The target is a C_GCAxxG_C_C family protein from Desulfovibrionaceae: MSCAQALATTYADLVGLREEQAKALASGFGLGMGRKQTCGALTVALMLSGLAGKGDACASLMDAFEKEMGSTQCAFFVDQFGYSRCRDLLRFVSRQLNERAFG

The starting antibody Fv, numbered sequentially along each chain, is: VH: QVQLVQSGAEVKKPGSSVKVSCKSSGGTLRKYFISWVRQAPGQGLDWMGGIIAANGMKAYAQKFQGRVTISADIFSNTAYMELNSLTSEDTAVYFCARIGHAYDNDDSHVWGQGTTVTVSS VL: QSALTQPPAVSGTPGQRVTISCSGSDSNDVFDWVNWYQQFPGTAPKLLIYSDNNRPSVVPDRFSGSKSGTSASLAISGLQSEDEAEYYCAAMDLRIEARVFGGGTQLTVL

A model of the two together, with the target as the first chain:
Amino acid sequence: MSCAQALATTYADLVGLREEQAKALASGFGLGMGRKQTCGALTVALMLSGLAGKGDACASLMDAFEKEMGSTQCAFFVDQFGYSRCRDLLRFVSRQLNERAFG
Amino acid sequence: QVQLVQSGAEVKKPGSSVKVSCKSSGGTLRKYFISWVRQAPGQGLDWMGGIIAANGMKAYAQKFQGRVTISADIFSNTAYMELNSLTSEDTAVYFCARIGHAYDNDDSHVWGQGTTVTVSS
Amino acid sequence: QSALTQPPAVSGTPGQRVTISCSGSDSNDVFDWVNWYQQFPGTAPKLLIYSDNNRPSVVPDRFSGSKSGTSASLAISGLQSEDEAEYYCAAMDLRIEARVFGGGTQLTVL
Repeated sequence: MSCAQALATTYADLVGLREEQAKALASGFGLGMGRKQTCGALTVALMLSGLAGKGDACASLMDAFEKEMGSTQCAFFVDQFGYSRCRDLLRFVSRQLNERAFG
Repeated sequence: QVQLVQSGAEVKKPGSSVKVSCKSSGGTLRKYFISWVRQAPGQGLDWMGGIIAANGMKAYAQKFQGRVTISADIFSNTAYMELNSLTSEDTAVYFCARIGHAYDNDDSHVWGQGTTVTVSS
Repeated sequence: QSALTQPPAVSGTPGQRVTISCSGSDSNDVFDWVNWYQQFPGTAPKLLIYSDNNRPSVVPDRFSGSKSGTSASLAISGLQSEDEAEYYCAAMDLRIEARVFGGGTQLTVL
């Protein structure tokens, strides 16, 4: 299960998704949507924010992620760390979701 | 124009330590990975590790784990690499590089000029 | 120890296309995000290719990268005398989650 899928399933109940729906929706966002683009955990966080009615805060979430983590792009992390830092990215994103959408 | 300017050449005795600095001018280190690579005379490139300057997230190559400390100071816009317990096998040119992801502009991969470290008795 | 194997030398003549290979030590090696670097004597390396096949805009389009299975290649078309340099591949070795360099390839232009 990818970082994106782990995040989606964690919040599935809060946004009215079944676990299998959350996994399916997040399945395309691994490895920066297969193209090392926007980090999948971040993309899923934007989707979850939208389902929680907070979709208008996208830019501020992406700005906070870039400021704290250095880049929104998957390639920035996997080129230098492989997958060893996925948990750190998830921790940051979960904190942002709890503060912005679910807290 | 972004430049990475490294500290000057060093001659060290075995058992001592060296700390090489890498100062960025014309651009910030904040949103970049700062990589350290060395090259012994007549040999290939050898990755040592690096750091995300914004948050201090680090990686080290296994062969240097325990002997190398990499750090960055956003305030002074400078990265550092310290290598301890030097031996003659550590004689090399040490490079820093500022590395962004592939979708940045043309200056996302900038290298310092190199710092020669010579370890001899 | 090169986890990535490159031929030590390759040669060509102006106008030719040459390739430089980069491969893991066995068929089950897992490596990804291949970069290629050019290095002239006494200078720092220069990035030519990143993430297997992407080229920075300042790099001429006669340089290209590809990856197939456990092997990666740098291709140089329209070979020029200024291409004479040492070329390194580098990749993320996913078994140790660290970047590694190949041993380097000296390109000679005859």

All structures and binding changes here are computational predictions, not laboratory measurements.

## Step 1: CDR-H2

Heavy Ala54Pro replaces an alanine that only grazes target Lys67 and Glu68. It is predicted to be a strongly affinity-reducing change, so the starting design remains the incumbent, the best design so far. No reliable complex emerges; proline may restrict the loop backbone unfavorably.

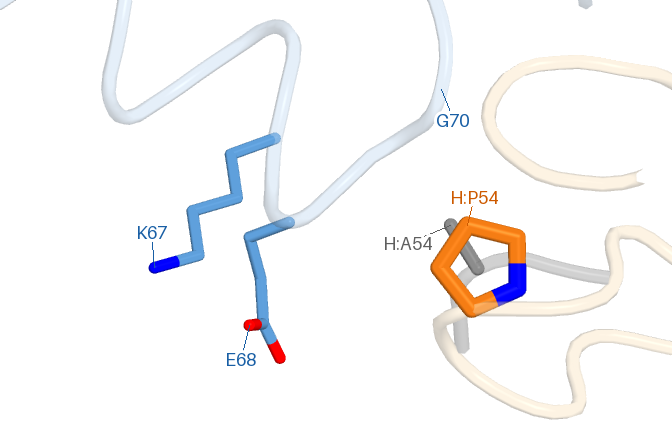
Heavy Ala54Pro, with the old side chain gray, the new one orange, and target Lys67, Glu68 and Gly70 blue. Here and below, any dashes link polar atoms that lie close in one sampled model; the text goes by what most predictions agree on, which may be fewer bonds.

## Step 2: CDR-H1 and H2

Heavy Arg30Asn and Tyr32Arg accompany heavy Ala54Pro. Arg30 lies against target Lys67 and hydrogen-bonds to its backbone, while Tyr32 brushes target Phe76. If these mutations are introduced, binding is expected to weaken greatly. The binding mode is again uncertain, and since proline alone suffices for that, the other two cannot be judged.

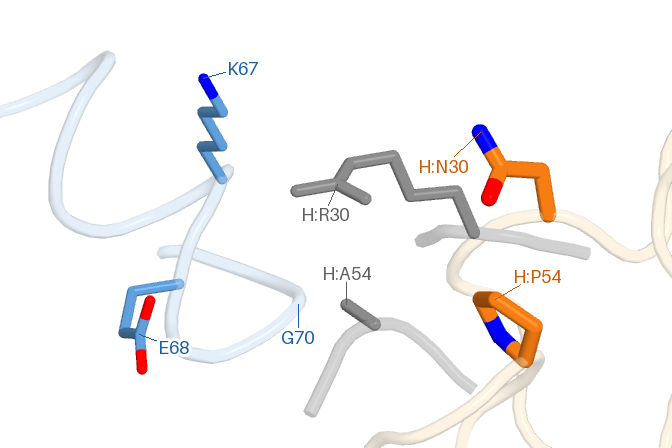
Heavy Arg30Asn and Ala54Pro near target Lys67, Glu68 and Gly70.

## Step 3: CDR-H2 and L3

Heavy Met57Asp, light Met92Asp and light Glu97Asn replace residues touching, respectively, target Phe81 and Arg85, Gln80 through Gly82, and Ser84. Predicted affinity falls sharply. The binder cannot be placed reliably, plausibly because two carboxylates replace the hydrophobic cover of target Phe81.

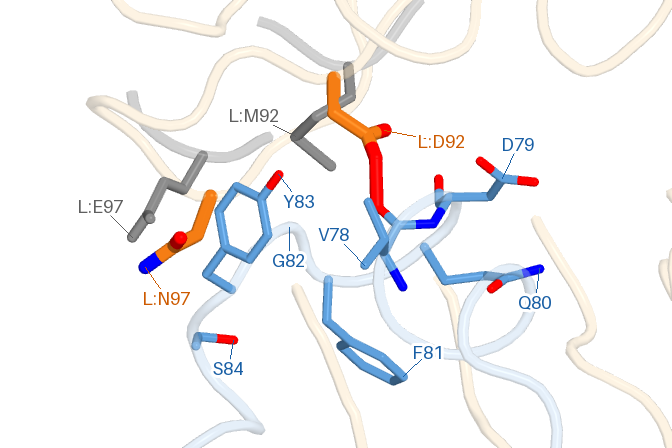
Light Met92Asp and Glu97Asn beside target Val78 through Ser84.

## Step 4: CDR-H2, H3 and L1

Heavy Ile52Leu alters a residue resting on target Phe76, Phe77 and Phe81. Heavy Tyr103Ala removes a ring with no stable contact, and light Asp32Val an acid grazing target Lys36. Once these are in the sequence, modelled affinity is about unchanged, and the incumbent stays. Leucine trades target Phe77 for Met69, apparently preserving enough hydrophobic contact; neither other replacement engages the target steadily.

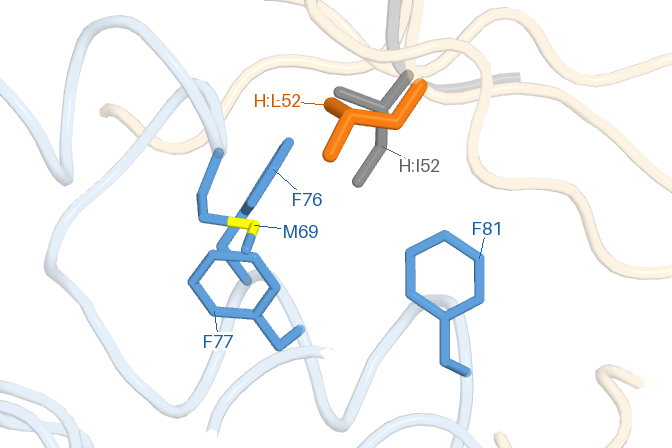
Heavy Ile52Leu among target Met69, Phe76, Phe77 and Phe81.

## Step 5: CDR-H1

Heavy Lys31Gly removes a side chain at the fringe of target Gly70 and Phe76. With it in place, the binder is predicted to roughly match the incumbent, which is retained. Glycine keeps the same faint contacts, suggesting that the lysine contributes little.

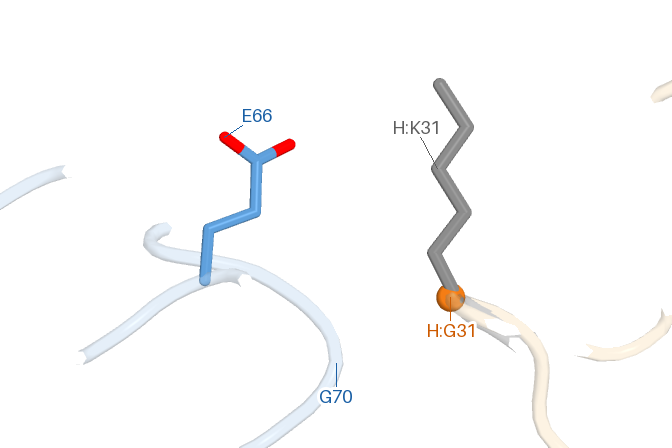
Heavy Lys31Gly near target Glu66 and Gly70.

## Step 6: CDR-H3

Heavy His101Asp replaces a histidine lying against target Gln73 and Phe76. This form is predicted to grip the target more tightly and becomes the incumbent. Aspartate keeps both contacts and adds a hydrogen bond to target Ser71, a likely source of the gain, since carboxylates are good acceptors. Meanwhile, target Asp79 gains a hydrogen bond from heavy Tyr103 and loses contact with light Trp33.

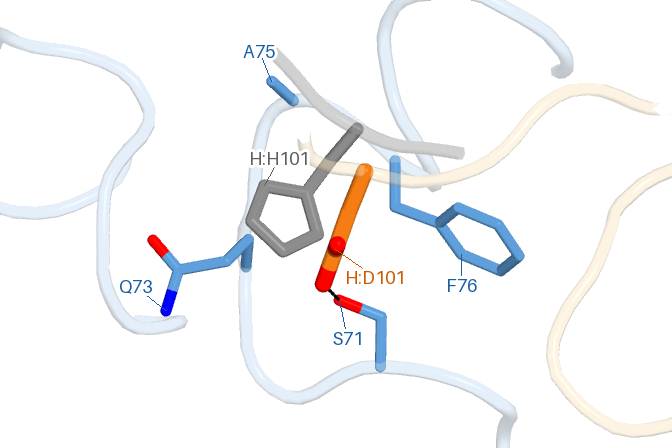
Heavy His101Asp with target Ser71, Gln73 and Phe76.

## Step 7: CDR-H2 and L1

Heavy Ala54Val joins light Phe31His and Trp33Ser. The alanine is peripheral, the phenylalanine has no stable contact, and the tryptophan leans on target Lys36. Together they are a predicted affinity-enhancing change, and all are carried forward. Valine skims target Lys67 through Gly70, serine brushes target Lys36 and Asp79, and histidine remains unengaged. These sparse contacts do not explain the gain.

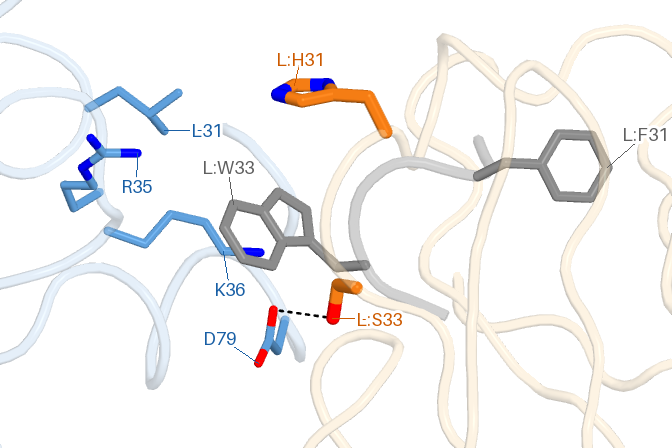
Light Trp33Ser and Phe31His near target Leu31, Arg35, Lys36 and Asp79.

## Step 8: CDR-H2

Heavy Met57Leu changes the residue covering target Phe81 and Arg85. If it is introduced, computed binding stays about the same, so methionine is kept. Leucine preserves both contacts and reaches target Asp88, suggesting that a similarly sized hydrophobic residue serves equally well.

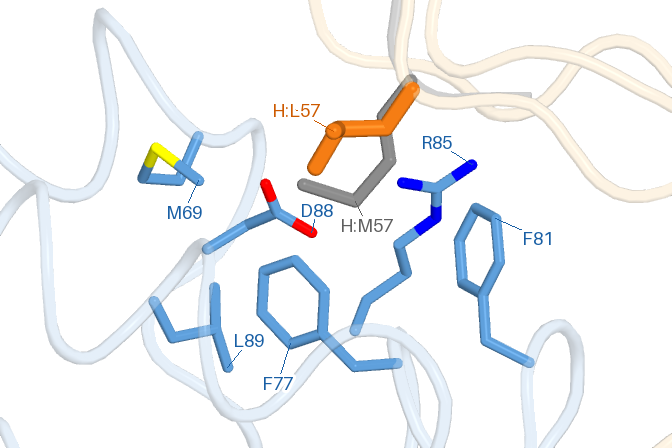
Heavy Met57Leu with target Phe81, Arg85 and Asp88.

## Step 9: CDR-H1 and L3

Heavy Lys31Phe, heavy Tyr32Val and light Leu94Ile replace residues that meet target Gly70, Phe76 (faintly) and Tyr83, respectively. Predicted affinity drops steeply. Those contacts survive, and phenylalanine adds target Glu66, but heavy Asp101 leaves target Phe76 and light Glu97 loses its hydrogen bonds to the backbone of target Tyr83 and Ser84. The harm may therefore be indirect, through shifted loops.

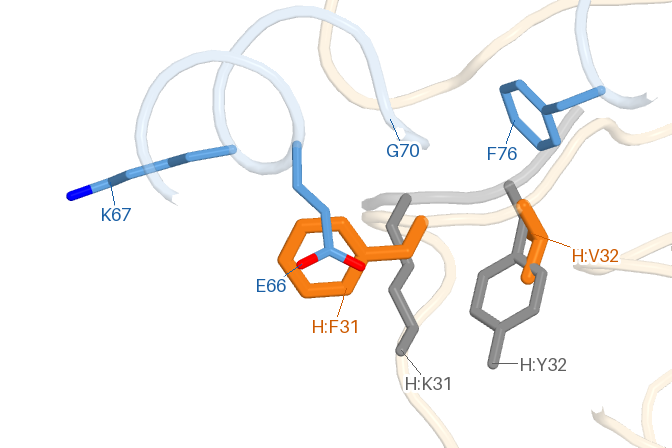
Heavy Lys31Phe and Tyr32Val near target Glu66, Gly70 and Phe76.

## Step 10: CDR-H2

Heavy Asn55Lys removes an amide that hydrogen-bonds to the backbone of target Glu68. Once it is in the sequence, expected affinity is far lower. Lysine rests on target Met69 instead, and contacts gained elsewhere do not compensate. Its long side chain probably cannot reproduce the short asparagine's bonding geometry.

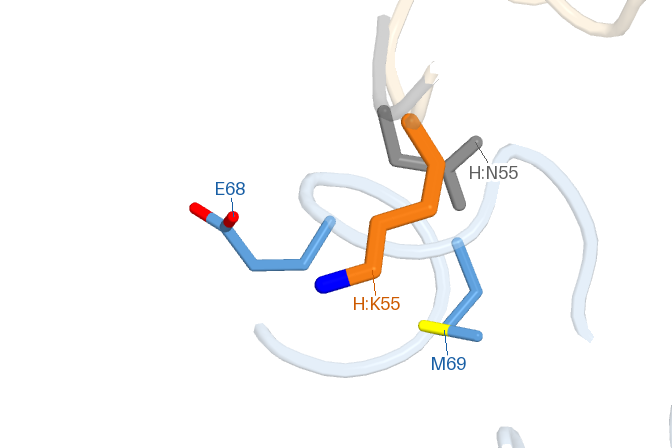
Heavy Asn55Lys beside target Glu68 and Met69.

## Step 11: CDR-H1, H2 and H3

Heavy Lys31Tyr, Met57Glu and Asp101Asn alter, respectively, the contacts with target Gly70, with Phe81 and Arg85, and with Ser71 and Phe76. With these in place, the binder is predicted to underperform the incumbent. Tyrosine moves to target Lys67, and asparagine keeps the Ser71 bond but loses Phe76. Glutamate forms a salt bridge with target Arg85, yet abandons Phe81 and approaches the like-charged Asp88, costs that may outweigh the bridge.

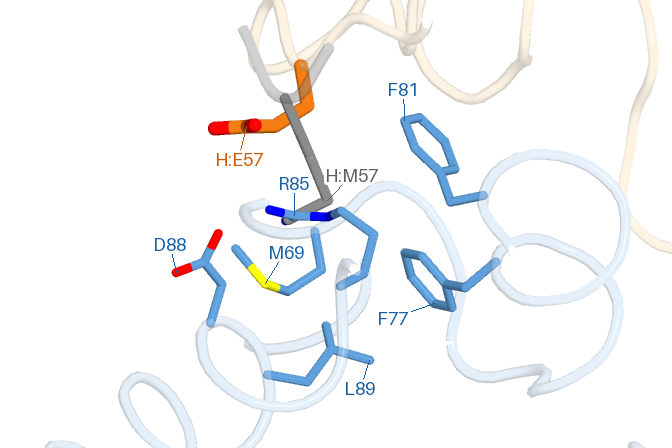
Heavy Met57Glu with target Phe81, Arg85 and Asp88.

## Step 12: CDR-H1, H2 and L1

Heavy Lys31Ser and Lys58Ser come with light Val34Phe. The first lysine touches target Gly70, the second bonds through its backbone to target Arg85, and the valine has no stable contact. This form grips more tightly in the prediction and becomes the incumbent. The contacts are unchanged, leaving the gain unexplained, although shedding positive charge near target Lys67 and Arg85 might help.

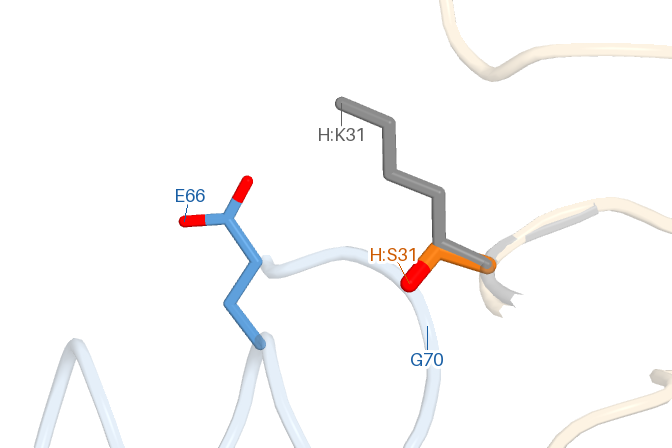
Heavy Lys31Ser near target Glu66 and Gly70.

## Step 13: CDR-L3

Light Met92Leu, Leu94Phe and Arg99Lys replace residues that, respectively, cover target Gln80 through Gly82, touch Tyr83, and bond to the Asp79 backbone. The combination is a predicted affinity-reducing change. Leucine and phenylalanine both meet target Val78 and Gly82, but leucine gives up Gln80 and Phe81, and lysine loses the hydrogen bond. Either loss could be responsible.

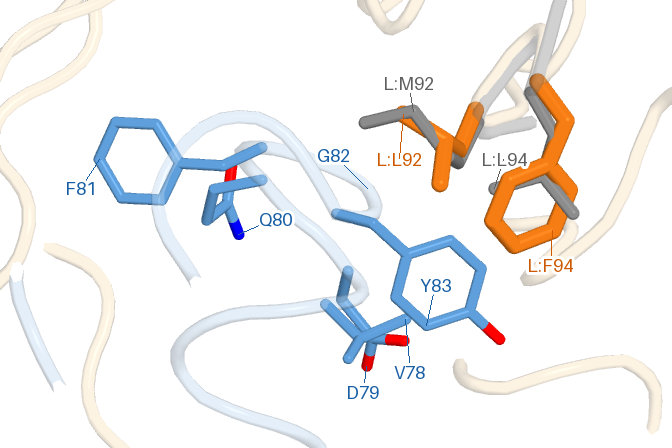
Light Met92Leu and Leu94Phe beside target Val78 through Tyr83.

## Step 14: CDR-H2 and H3

Heavy Ile52Phe enlarges the residue on target Phe76, Phe77 and Phe81, while heavy Val54Ile and Ile99Met alter marginal contacts around target Gly70 and Gln80, respectively. If they are introduced, binding is expected to weaken greatly. The new ring reaches only target Gly70 and Phe76, and heavy Arg30 and Asp101 lose their hydrogen bonds. The added bulk may displace the heavy-chain loops.

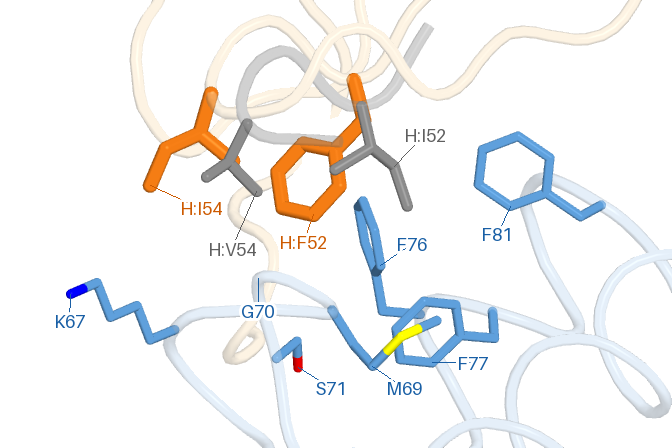
Heavy Ile52Phe and Val54Ile among target Gly70, Phe76, Phe77 and Phe81.

## Step 15: CDR-L3

Light Arg99Lys, now alone, replaces the arginine bonded to the backbone of target Asp79. Predicted affinity stays about the same, and arginine is retained. Lysine only skims target Asp79 and Gln80, while heavy Tyr103 gains a possibly compensating bond to Asp79. This points to light Met92Leu, Leu94Phe or both as the liability in step 13.

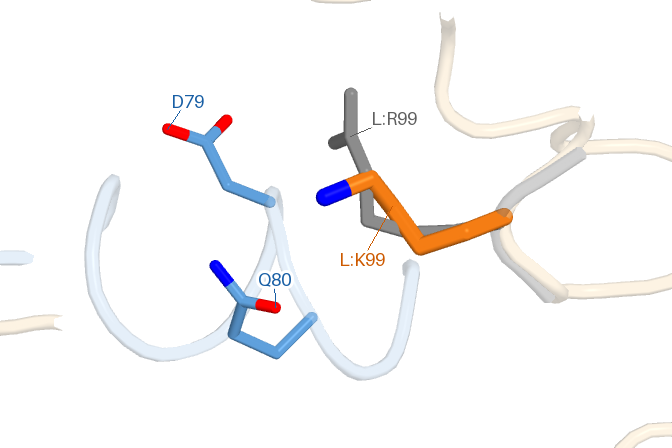
Light Arg99Lys beside target Asp79 and Gln80.

## Step 16: CDR-H3, L1 and L3

Heavy Asp101His, light Asp32Asn and light Glu97Asp change three acids. The first bonds to target Ser71, the second now forms a salt bridge with target Lys36, and the third bonds to the backbone of target Tyr83 and Ser84. Once all are present, computed affinity is lower. Each of these polar links disappears. Reversing step 6 probably contributes, although its share is not isolated.

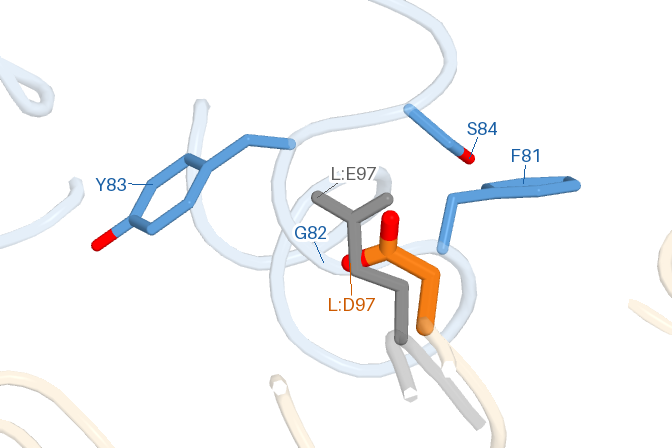
Light Glu97Asp near target Phe81 through Ser84.

## Step 17: CDR-H1, H2 and L3

Heavy Arg30Asn, heavy Ile52Thr and light Glu97Asp shorten the residues engaging target Lys67, the three phenylalanines, and Tyr83 and Ser84, respectively. With them in place, the binder is predicted to fall far below the incumbent. Asparagine disengages, threonine retains only target Phe76, and aspartate keeps the backbone bond to Tyr83 but not Ser84. Lost reach and hydrophobic surface are plausible causes.

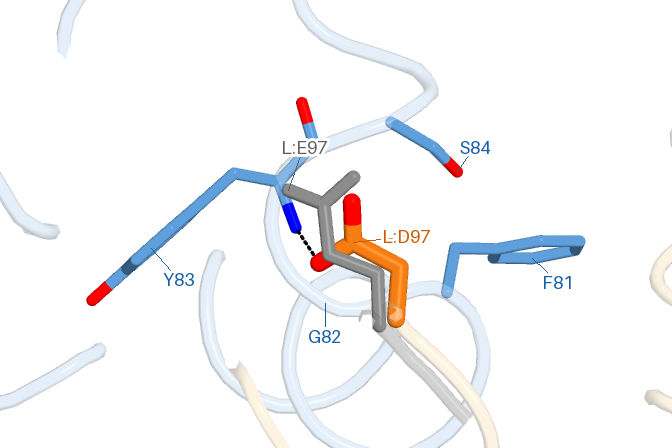
Light Glu97Asp with target Gly82, Tyr83 and Ser84.

## What the predictions favor

The best design is that of step 12, predicted to bind far better than the start, with a confidently modelled interface. It carries heavy Lys31Ser, Ala54Val, Lys58Ser and His101Asp, and light Phe31His, Trp33Ser and Val34Phe.

Its sequence is: VH: QVQLVQSGAEVKKPGSSVKVSCKSSGGTLRSYFISWVRQAPGQGLDWMGGIIAVNGMSAYAQKFQGRVTISADIFSNTAYMELNSLTSEDTAVYFCARIGDAYDNDDSHVWGQGTTVTVSS VL: QSALTQPPAVSGTPGQRVTISCSGSDSNDVHDSFNWYQQFPGTAPKLLIYSDNNRPSVVPDRFSGSKSGTSASLAISGLQSEDEAEYYCAAMDLRIEARVFGGGTQLTVL

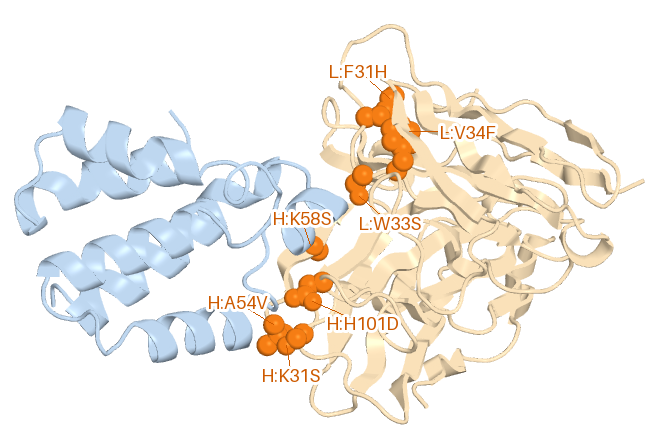
The final complex, with the target pale blue, the binder pale orange and the mutated side chains as orange spheres.

The predictions favor hydrophobic cover over target Phe76, Phe77 and Phe81, supplied by heavy Phe33, Ile52, Met57 and Ala59 and light Met92, with light Leu94 on target Tyr83. Medium-sized nonpolar side chains suit heavy positions 52 and 57, where leucine is tolerated.

Around this patch, they favor polar side chains of matching length. Single mutations support asparagine at heavy 55, for the target Glu68 backbone, and aspartate at heavy 101, for target Ser71. Heavy Arg30 and light Glu97 also bond to target backbone, although their value is inferred from combinations. Heavy 31 accepts small residues, and light 99 accepts lysine.

The clearest choices to avoid are proline at heavy 54 and lysine at heavy 55. Less certainly, because they appear only alongside other mutations, the predictions disfavor acids at heavy 57 or light 92, aromatic residues at heavy 31, and a bulky ring or small polar residue at heavy 52.